The target is the nucleotide binding protein PINc from Methanomicrobiaceae: MAPDRNGNPGRIKVIFDANALMIPGQFGVDIFSEIEGVLGSYEPLTLEDVLSELKGISTGKGRDSSAARVGIMLSKRCRVVSGPYSGLTVDDRIISYAEFCGGIVATNDRGLKERLLDKNIDVITLRKQKTFEIIKA

The starting binder is an antibody Fv: VH: EVQLLESGGGLVQPGGSLRLSCAASGFTFRSIGDMWVRQAPGKGLEWVSGINNGGSIIVYADSVKGRFTISRDNSKNTLYLQMNSLRAEDTAVYYCAYWIVSDDGYNPIWIWGQGTMVTVSS VL: DIQMTQSPSTLSASVGDRVTITCRASQSIGYDLAWYQQKPGKAPKLLIYKASNLQSGVPSRFSGSGSGTEFTLTISSLQPDDFATYYCQQGYNKPTFGQGTKVEIK

The two are predicted to dock like this:
Amino acid sequence: MAPDRNGNPGRIKVIFDANALMIPGQFGVDIFSEIEGVLGSYEPLTLEDVLSELKGISTGKGRDSSAARVGIMLSKRCRVVSGPYSGLTVDDRIISYAEFCGGIVATNDRGLKERLLDKNIDVITLRKQKTFEIIKA
Amino acid sequence: EVQLLESGGGLVQPGGSLRLSCAASGFTFRSIGDMWVRQAPGKGLEWVSGINNGGSIIVYADSVKGRFTISRDNSKNTLYLQMNSLRAEDTAVYYCAYWIVSDDGYNPIWIWGQGTMVTVSS
Amino acid sequence: DIQMTQSPSTLSASVGDRVTITCRASQSIGYDLAWYQQKPGKAPKLLIYKASNLQSGVPSRFSGSGSGTEFTLTISSLQPDDFATYYCQQGYNKPTFGQGTKVEIK
């Protein structure tokens, strides 16, 4: 747990990717309250790129589009930050911001989870559609 | 204010090598990601390479992969581009750029250097 | 690689004109498009990021729109400082730039 740039005691930073923000609409789970139950007080963050991804999904039809619209609404509870444009994918940008701020990433994407753990970044994931778990790197 | 200064450009023969440096100075801003972009005389912009702040993610344009190496030294706030096996097609002004974010992330800024000229010619 | 095609390549306009520059991507890039202004001998300057977000310090006469494969940059009332070359750039994957649009005085 690192202090913020101003030296204040830092809350744990949790960065949400697009699939994590879609969980409440997909499974009826309040991801923010569940994570609070695991970590206590924390600072929810997401990237501007994640919002753009959700907006793209939200324009279609079906369950994922409905879950994306819920995810966009829930993102208002997050501090929205920007990632770099230097040839990085959205996943690369999430990893880069987590490294930058010492944050934990909330995601159910298997590929992103594996990359995060390989880079010593802790992951919060939904297990069996009910239980949130911290996977220590 | 953050300022970027490129150096290391010059005239070099085909097959030669150059190392470009991009020194950052200024306030306590931290970049999340950095890149090199080049522009051949009279031509448009071409992205060359990018690197994140920790150096854990590095990407290259296909035209330079295997010949160029991007790196950074955070203790010196300096971004590097090692250019090997240079070709006439690499002749360009090379710009470095840093992606700077505020603590809250709301107002991202690309800060660009002034460019350094690389000429590859016999 | 994703190809970015700008039109027109050159545009002649007068001060006060409404100017529109189009950028077309060879595949969908979502909203991952930036617009830059460049004057001779100078580094590019970011105007618009994520298709429609105005960079801090850029005059409000600049605006961007579009998503997917088609994007526009609009200058609502051209000013003398706006005669320059404009580039679009996709950031979806390995960045690529359009070929540029030179805006000249008529």
């Amino acid at each position: 747990m690192a202090p913020d740039r101003n030296g204040n005691p830092g809350r744990i930073k949790v960065i949400f990717d697009a699939n994590a923000l879609m969980i409440p609409g997909q499974f009826g789970v309040d991801i923010f309250s569940e994570i609070e139950g695991v970590l206590g007080s924390y600072e929810p963050l997401t990237l501007e790129d994640v919002l753009s991804e959700l907006k793209g999904i939200s324009t279609g039809k079906g369950r994922d589009s409905s879950a994306a619209r819920v995810g966009i609404m829930l993102s208002k509870r997050c501090r929205v930050v920007s990632g770099p444009y230097s040839g990085l994918t959205v996943d690369d940008r999430i990893i880069s911001y987590a490294e930058f701020c010492g944050g934990i990433v909330a995601t159910n994407d298997r590929g992103l989870k594996e990359r995060l753990l390989d880079k010593n970044i802790d992951v919060i994931t939904l297990r069996k559609q009910k239980t949130f778990e911290i996977i220590k790197a | 204010e953050v300022q970027l200064l490129e150096s290391g450009g010059g005239l070099v023969q085909p097959g030669g090598s150059l190392r470009l440096s991009c020194a950052a100075s200024g306030f306590t801003f931290r970049s999340i990601g950095d890149m090199w972009v080049r522009q051949a005389p009279g031509k448009g912009l071409e992205w060359v390479s990018g690197i994140n702040n920790g150096g854990s993610i590095i990407v290259y344009a296909d035209s330079v992969k295997g010949r160029f190496t991007i790196s950074r030294d955070n203790s010196k706030n300096t971004l590097y581009l090692q250019m090997n096996s240079l070709r006439a097609e690499d002749t360009a002004v090379y710009y470095c750029a840093y992606w700077i974010v505020s603590d809250d992330g709301y107002n991202p800024i690309w800060i660009w250097g002034q460019g350094t000229m690389v000429t590859v010619s016999s | 690689d994703i190809q970015m095609t700008q039109s027109p390549s050159t545009l002649s306009a007068s001060v006060g004109d409404r100017v529109t520059i189009t950028c077309r991507a060879s595949q969908s890039i979502g909203y991952d498009l930036a617009w830059y202004q460049q004057k001779p001998g100078k580094a590019p300057k970011l105007l618009i990021y994520k298709a429609s977000n105005l960079q801090s310090g850029v005059p409000s006469r600049f605006s961007g729109s579009g998503s997917g494969t088609e994007f526009t940059l609009t200058i609502s009332s051209l000013q003398p400082d706006d005669f320059a070359t404009y580039y679009c750039q996709q950031g979806y994957n390995k960045p690529t730039f359009g070929q540029g649009t030179k805006v000249e005085i008529k």

The site centers on the target loop from Ser82 to Leu88 and the neighboring helix bearing Asp92, Ile95, Glu99 and Phe100. Binder residues are marked heavy or light and numbered sequentially along each chain. All structures and binding effects here are computed, and none is measured. Each trial mutates the parent sequence, the best design so far.

What does heavy Trp99 to His, together with heavy Gly105 to Pro, do to affinity?

Result: Nothing meaningful is predicted, and the parent sequence stays. The smaller histidine still meets target Pro84 and Tyr85, but gives up contact with Ser82 and a hydrogen bond to the Gly83 backbone. The proline, like the glycine, only grazes the target.

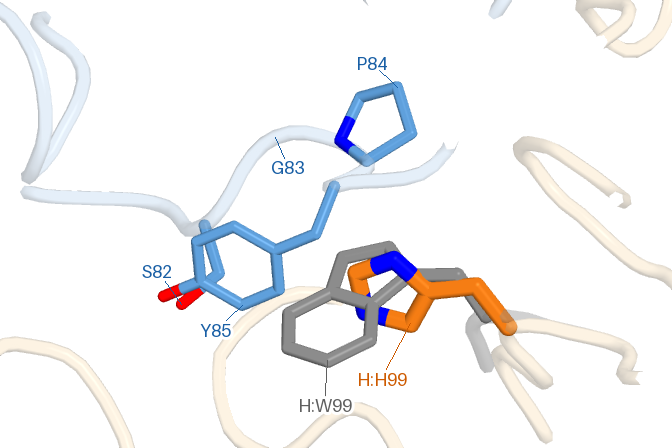
Heavy Trp99 (gray) to His (orange), with target Ser82 through Tyr85 in blue. Dashes in these pictures mark polar contacts in a single prediction; the text counts only contacts that most of the models share.

Would you expect heavy Ile57 to Arg, with heavy Asp103 to Ser, to improve, impair or maintain binding?

Result: It is predicted to impair binding severely, and no reliable complex is modelled. The isoleucine rests against target Leu88, Asp92 and Ile95, while heavy Asp103 has no lasting contact. A charge may suit that partly nonpolar patch poorly, but the two mutations cannot be separated here.

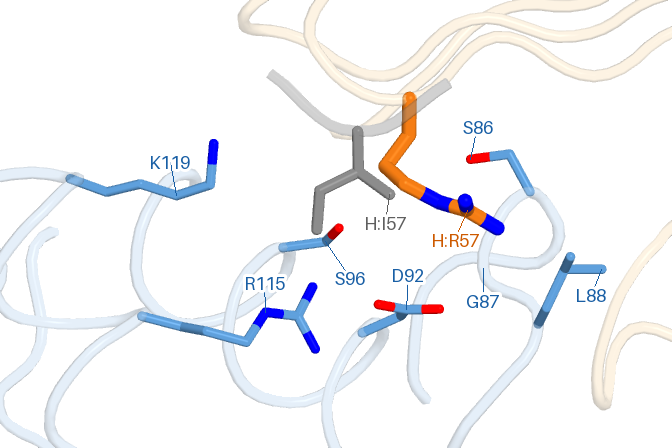
Heavy Ile57 to Arg, with target Leu88, Asp92 and Arg115.

Can we order heavy Arg30 to Val, with heavy Gly50 to Tyr, without losing binding?

Result: No, predicted binding drops. In the parent sequence, the arginine lies against target Phe100, near the like charge of Arg5, and the glycine brushes target Ser86. The variant's placement is uncertain, so neither mutation can be singled out.

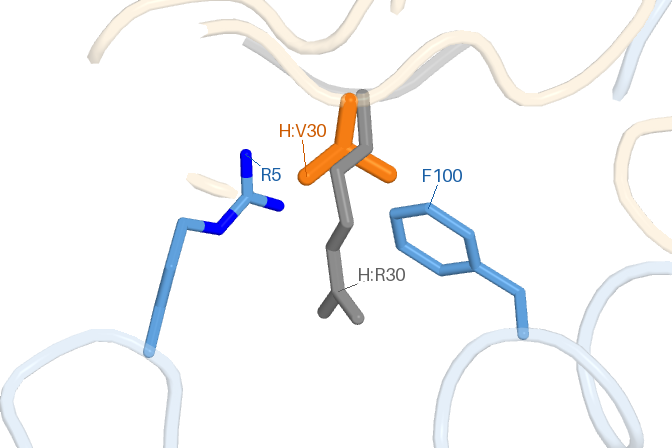
Heavy Arg30 to Val, overlaid on the parent's pose, with target Arg5 and Phe100.

What does heavy Tyr106 to Arg do to affinity?

Result: It raises predicted affinity, and the mutation is kept. In CDR-H3, the tyrosine leans on target Arg79 and Val80, whereas the arginine finds no steady partner in this model. The contacts do not explain the gain.

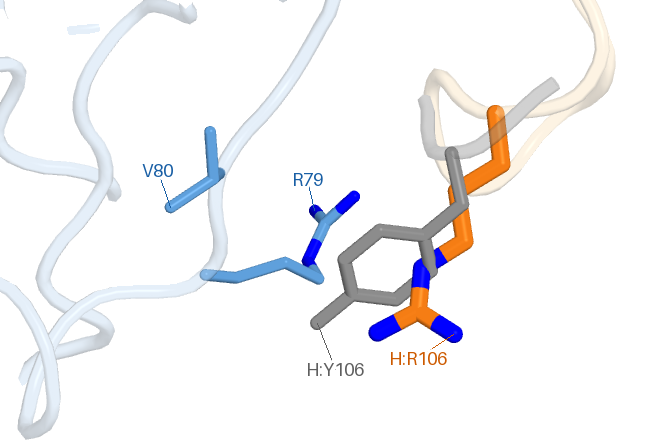
Heavy Tyr106 to Arg, with target Arg79 and Val80.

Does heavy Asp103 to Leu improve, impair or maintain binding?

Result: It is expected to maintain binding, and the parent sequence stays. The aspartate only skims target Arg5 and Arg79, and leucine makes no lasting contact, suggesting that this CDR-H3 side chain contributes little.

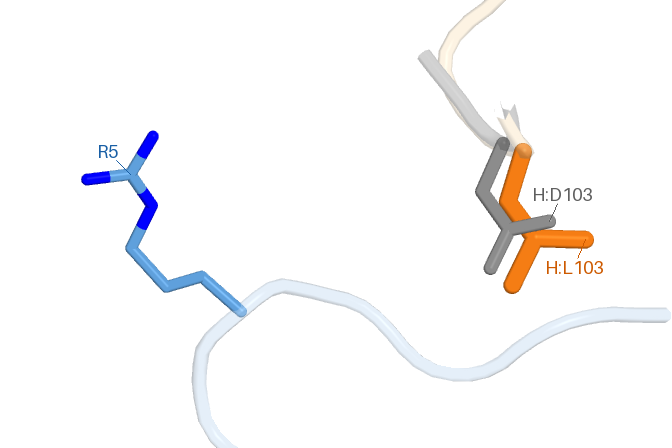
Heavy Asp103 to Leu, with target Arg5.

Can we make heavy Gly33 to Tyr without worrying about binding?

Result: Yes, binding is predicted to improve, giving a new parent sequence. The CDR-H1 glycine hardly reaches target Pro84 and Ser86, while tyrosine packs against both and against Leu88, probably filling vacant space. Target Gly87 also gains a backbone hydrogen bond with light Asn93 and loses contact with heavy Val59.

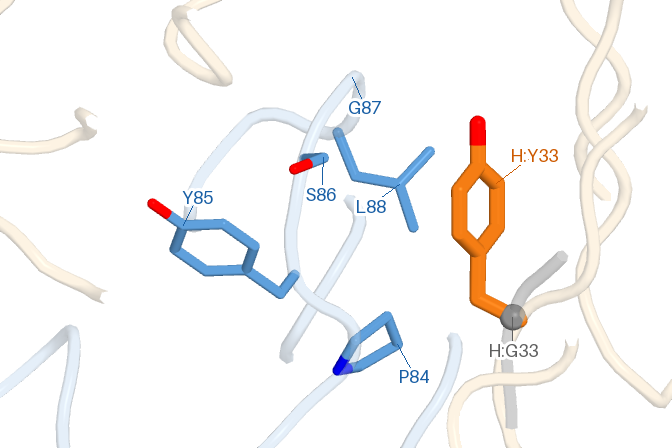
Heavy Gly33 to Tyr, with target Pro84 through Leu88.

How does heavy Gly54 to Ala affect affinity?

Result: Predicted affinity rises, and alanine is carried forward. Its methyl group turns a glancing CDR-H2 contact with target Glu99 into packing, and heavy Val59 returns to target Gly87. Alanine may also steady the loop, being less flexible than glycine.

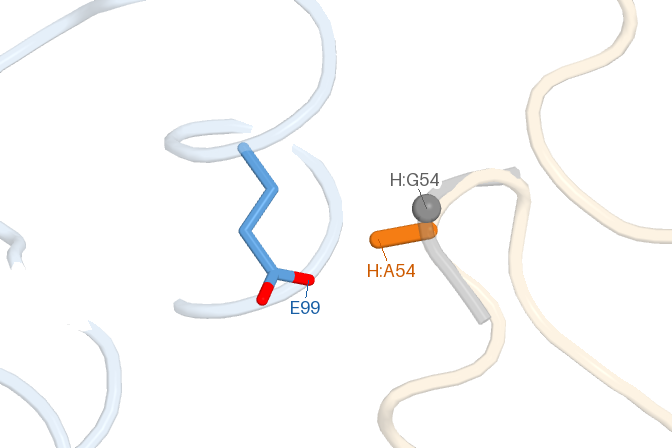
Heavy Gly54 to Ala, with target Glu99.

Will heavy Ile32 to Leu, with light Asn93 to Asp, improve, impair or maintain binding?

Result: Binding is predicted to improve, and both mutations are kept. Leucine retains target Tyr97 and Phe100 while trading Tyr85 for Gly83 and Pro84. Light position 93 only brushes target Gly87, before and after. Elsewhere, heavy Val101 meets target Ser82, and the backbones of light Leu33 and Ala34 hydrogen-bond to target Tyr85. The loop seems better seated, though this trial cannot divide the credit.

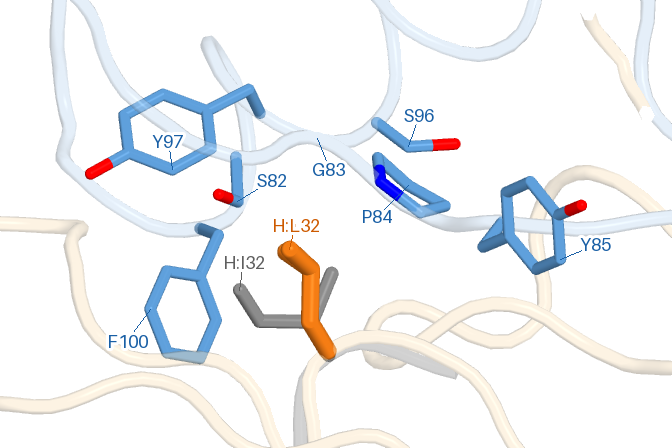
Heavy Ile32 to Leu, with target Gly83, Pro84, Tyr97 and Phe100.

Is heavy Leu32 to Val safe to order?

Result: No, predicted binding falls sharply. Valine touches target Tyr85 and Phe100 but loses Gly83, Pro84 and Tyr97, and heavy Trp99 loses its hydrogen bond to target Gly83. The shorter side chain probably bridges loop and helix less well.

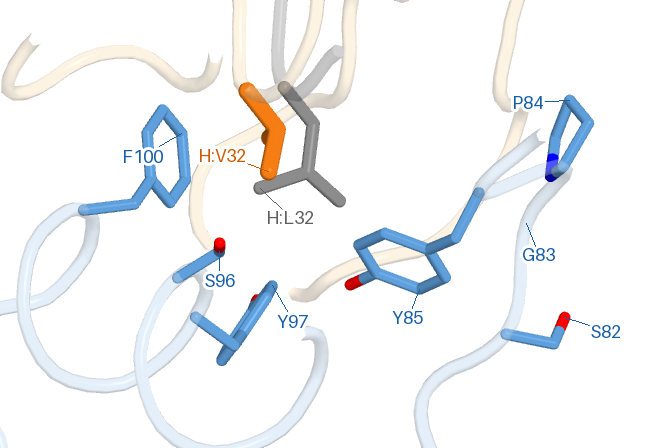
Heavy Leu32 to Val, with target Pro84, Tyr85, Tyr97 and Phe100.

What does heavy Tyr33 to His do to affinity?

Result: It lowers predicted affinity. Tyrosine now contacts target Pro84, Tyr85, Ser86 and Leu88, and hydrogen-bonds to the Ser86 backbone. Histidine keeps only Pro84 and Leu88, suggesting that the larger ring and its hydroxyl matter.

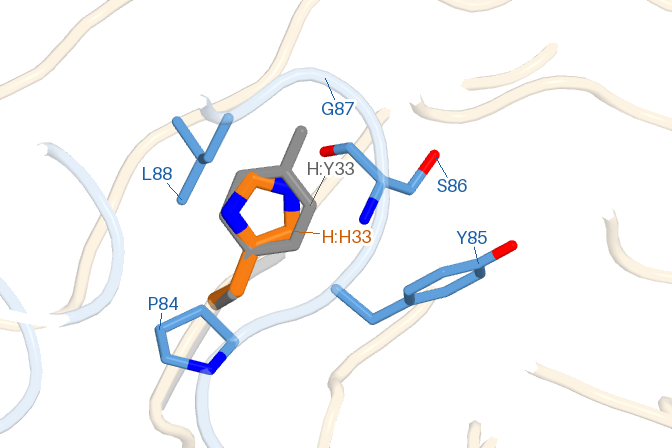
Heavy Tyr33 to His, with target Pro84 through Leu88.

Should light Pro95 to Ser improve, impair or maintain binding?

Result: Computed binding holds steady, so proline stays. At this CDR-L3 position, serine keeps target Ser86 but releases Gly87. Heavy Val59 picks up that contact, perhaps compensating, and some lost CDR-H3 contacts carry no evident cost.

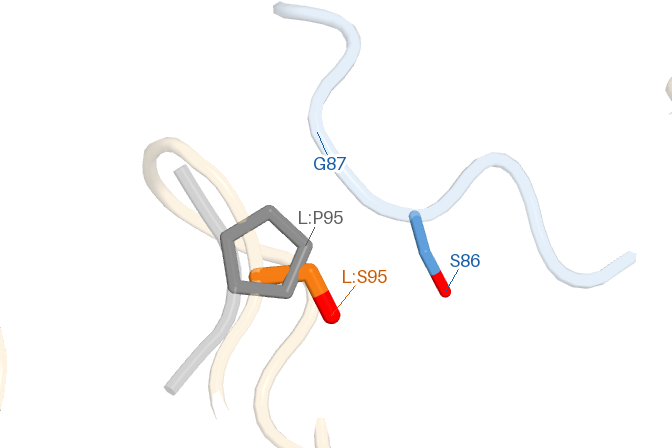
Light Pro95 to Ser, with target Ser86 and Gly87.

Can we order heavy Ile57 to His and expect to keep binding?

Result: No, a large loss is predicted. Isoleucine sits against target Asp92 and Ile95, while the histidine variant cannot be placed with confidence. Together with the earlier arginine trial, this suggests that the spot prefers an aliphatic side chain to a polar one.

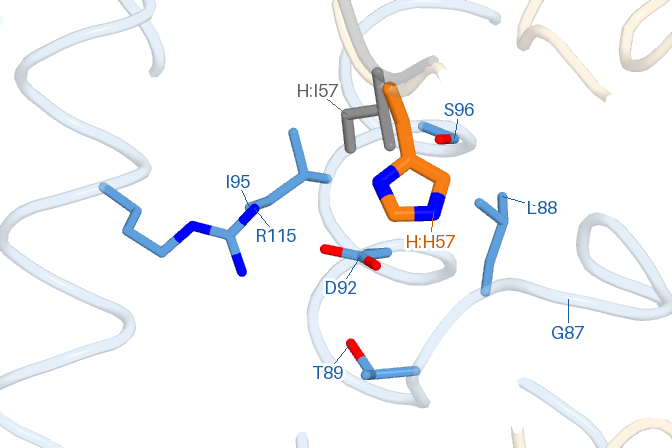
Heavy Ile57 to His, overlaid on the parent's pose, with target Leu88, Asp92 and Ile95.

What happens to affinity with heavy Asn53 to Ala?

Result: It is predicted to fall. The CDR-H2 asparagine lies against target Phe100, which alanine scarcely reaches, so lost packing is a plausible cause. Target Tyr85 also loses its contacts with light Leu33 and Lys50.

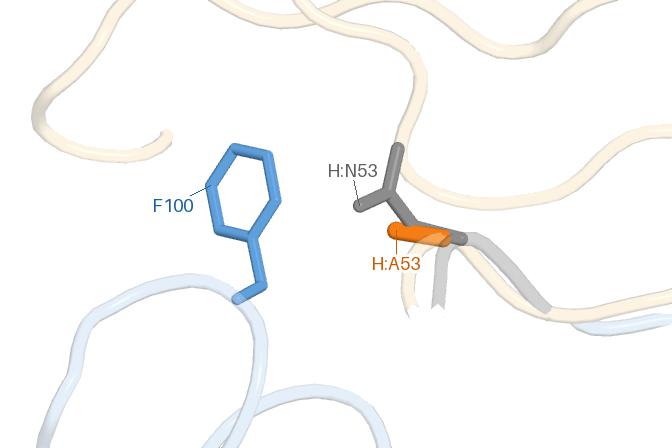
Heavy Asn53 to Ala, with target Phe100.

Does heavy Asn53 to Met improve, impair or maintain binding?

Result: It is expected to impair binding. Methionine preserves contact with target Phe100, but heavy Tyr33, Val101 and Arg106 lose target Tyr85, Ser82 and Arg79, respectively. Since alanine also fares worse, asparagine's particular size and polarity may be what fits.

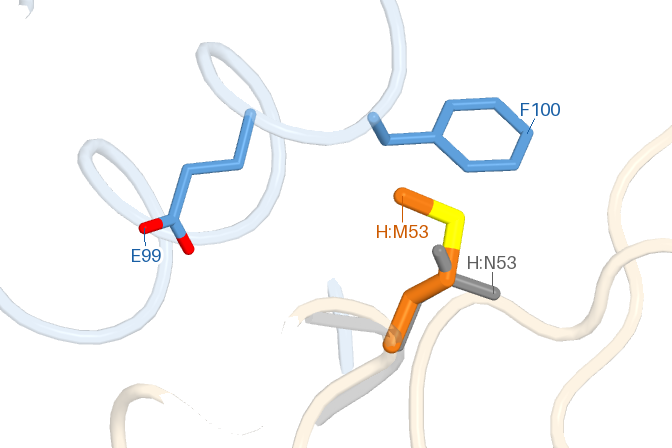
Heavy Asn53 to Met, with target Glu99 and Phe100.

Can we make light Gln89 to Tyr without sacrificing binding?

Result: No, modelled binding drops. Both side chains hydrogen-bond to target Ser86 from CDR-L3, and tyrosine adds packing there and on Tyr85. Yet heavy Val101 and Arg106 lose target Ser82 and Arg79, so the added bulk may disturb the wider fit.

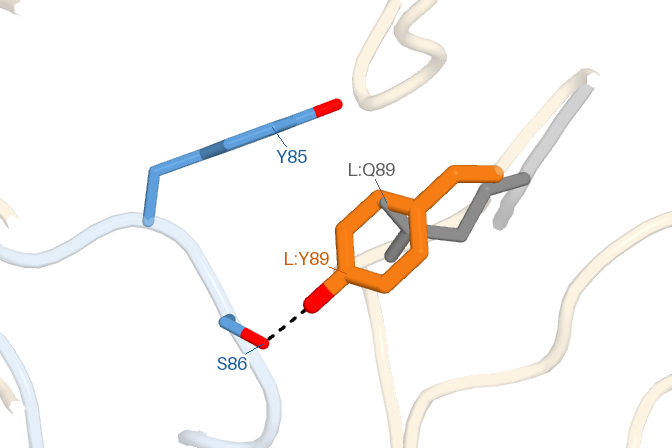
Light Gln89 to Tyr, with target Tyr85 and Ser86.

What does heavy Tyr33 to Lys do to affinity?

Result: It greatly lowers predicted affinity, leaving no trustworthy bound structure. A flexible, charged chain presumably cannot replace the broad ring lying along target Pro84 to Leu88. Histidine, which keeps a ring, costs less.

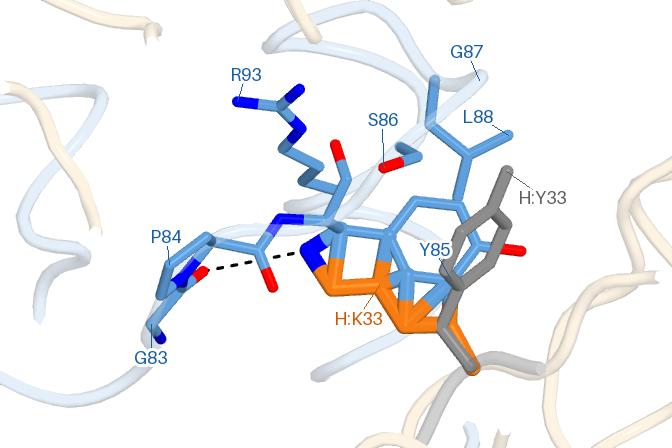
Heavy Tyr33 to Lys, with target Gly83 through Leu88 and Arg93.

Would light Tyr49 to Thr improve, impair or maintain binding?

Result: It is predicted to impair binding. This framework tyrosine rests against target Tyr85, while the short threonine makes no stable contact. Heavy Leu32 and Tyr33 also lose target Pro84, suggesting that the ring helps position the whole loop.

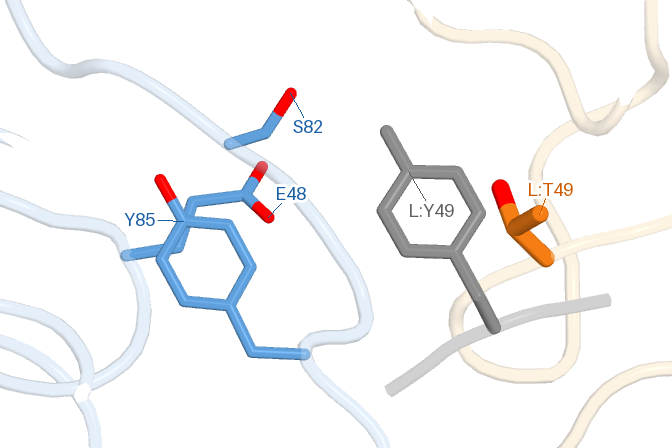
Light Tyr49 to Thr, with target Glu48, Ser82 and Tyr85.

The best design carries heavy Ile32 to Leu, Gly33 to Tyr, Gly54 to Ala and Tyr106 to Arg, plus light Asn93 to Asp. It has a confidently modelled interface and is predicted to bind far better than the start: VH: EVQLLESGGGLVQPGGSLRLSCAASGFTFRSLYDMWVRQAPGKGLEWVSGINNAGSIIVYADSVKGRFTISRDNSKNTLYLQMNSLRAEDTAVYYCAYWIVSDDGRNPIWIWGQGTMVTVSS VL: DIQMTQSPSTLSASVGDRVTITCRASQSIGYDLAWYQQKPGKAPKLLIYKASNLQSGVPSRFSGSGSGTEFTLTISSLQPDDFATYYCQQGYDKPTFGQGTKVEIK

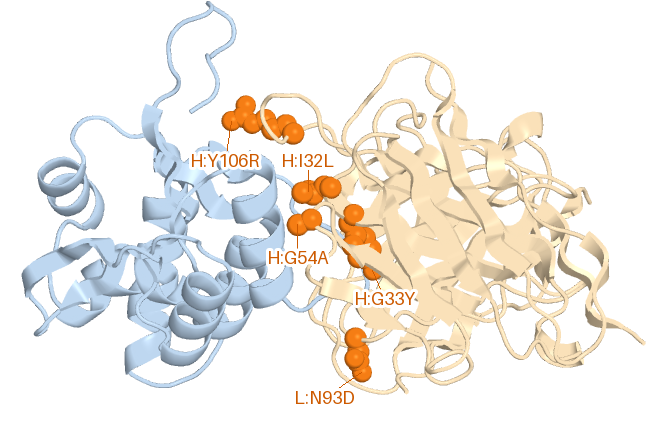
The final complex, with the target pale blue, the binder pale orange and the mutated side chains as orange spheres.

So what does this target want? The predictions favor a binder that encloses its Ser82 to Leu88 loop with both chains. That means tyrosine at heavy 33 for packing and a hydrogen bond, leucine at heavy 32 to reach across to target Tyr97 and Phe100, and an aromatic ring at light 49 against target Tyr85. At light 89, glutamine serves target Ser86 better than the bulkier tyrosine.

Along the helix, they favor isoleucine at heavy 57 against target Asp92 and Ile95, alanine at heavy 54 against target Glu99, and asparagine at heavy 53 against target Phe100. Arginine is preferred to tyrosine at heavy 106 for unclear reasons, while heavy 99, 103 and 105 and light 95 tolerate some change. The predictions argue against shortening heavy 32 or light 49, replacing heavy Asn53 with alanine or methionine, and putting histidine or a positive charge at heavy 33 or 57.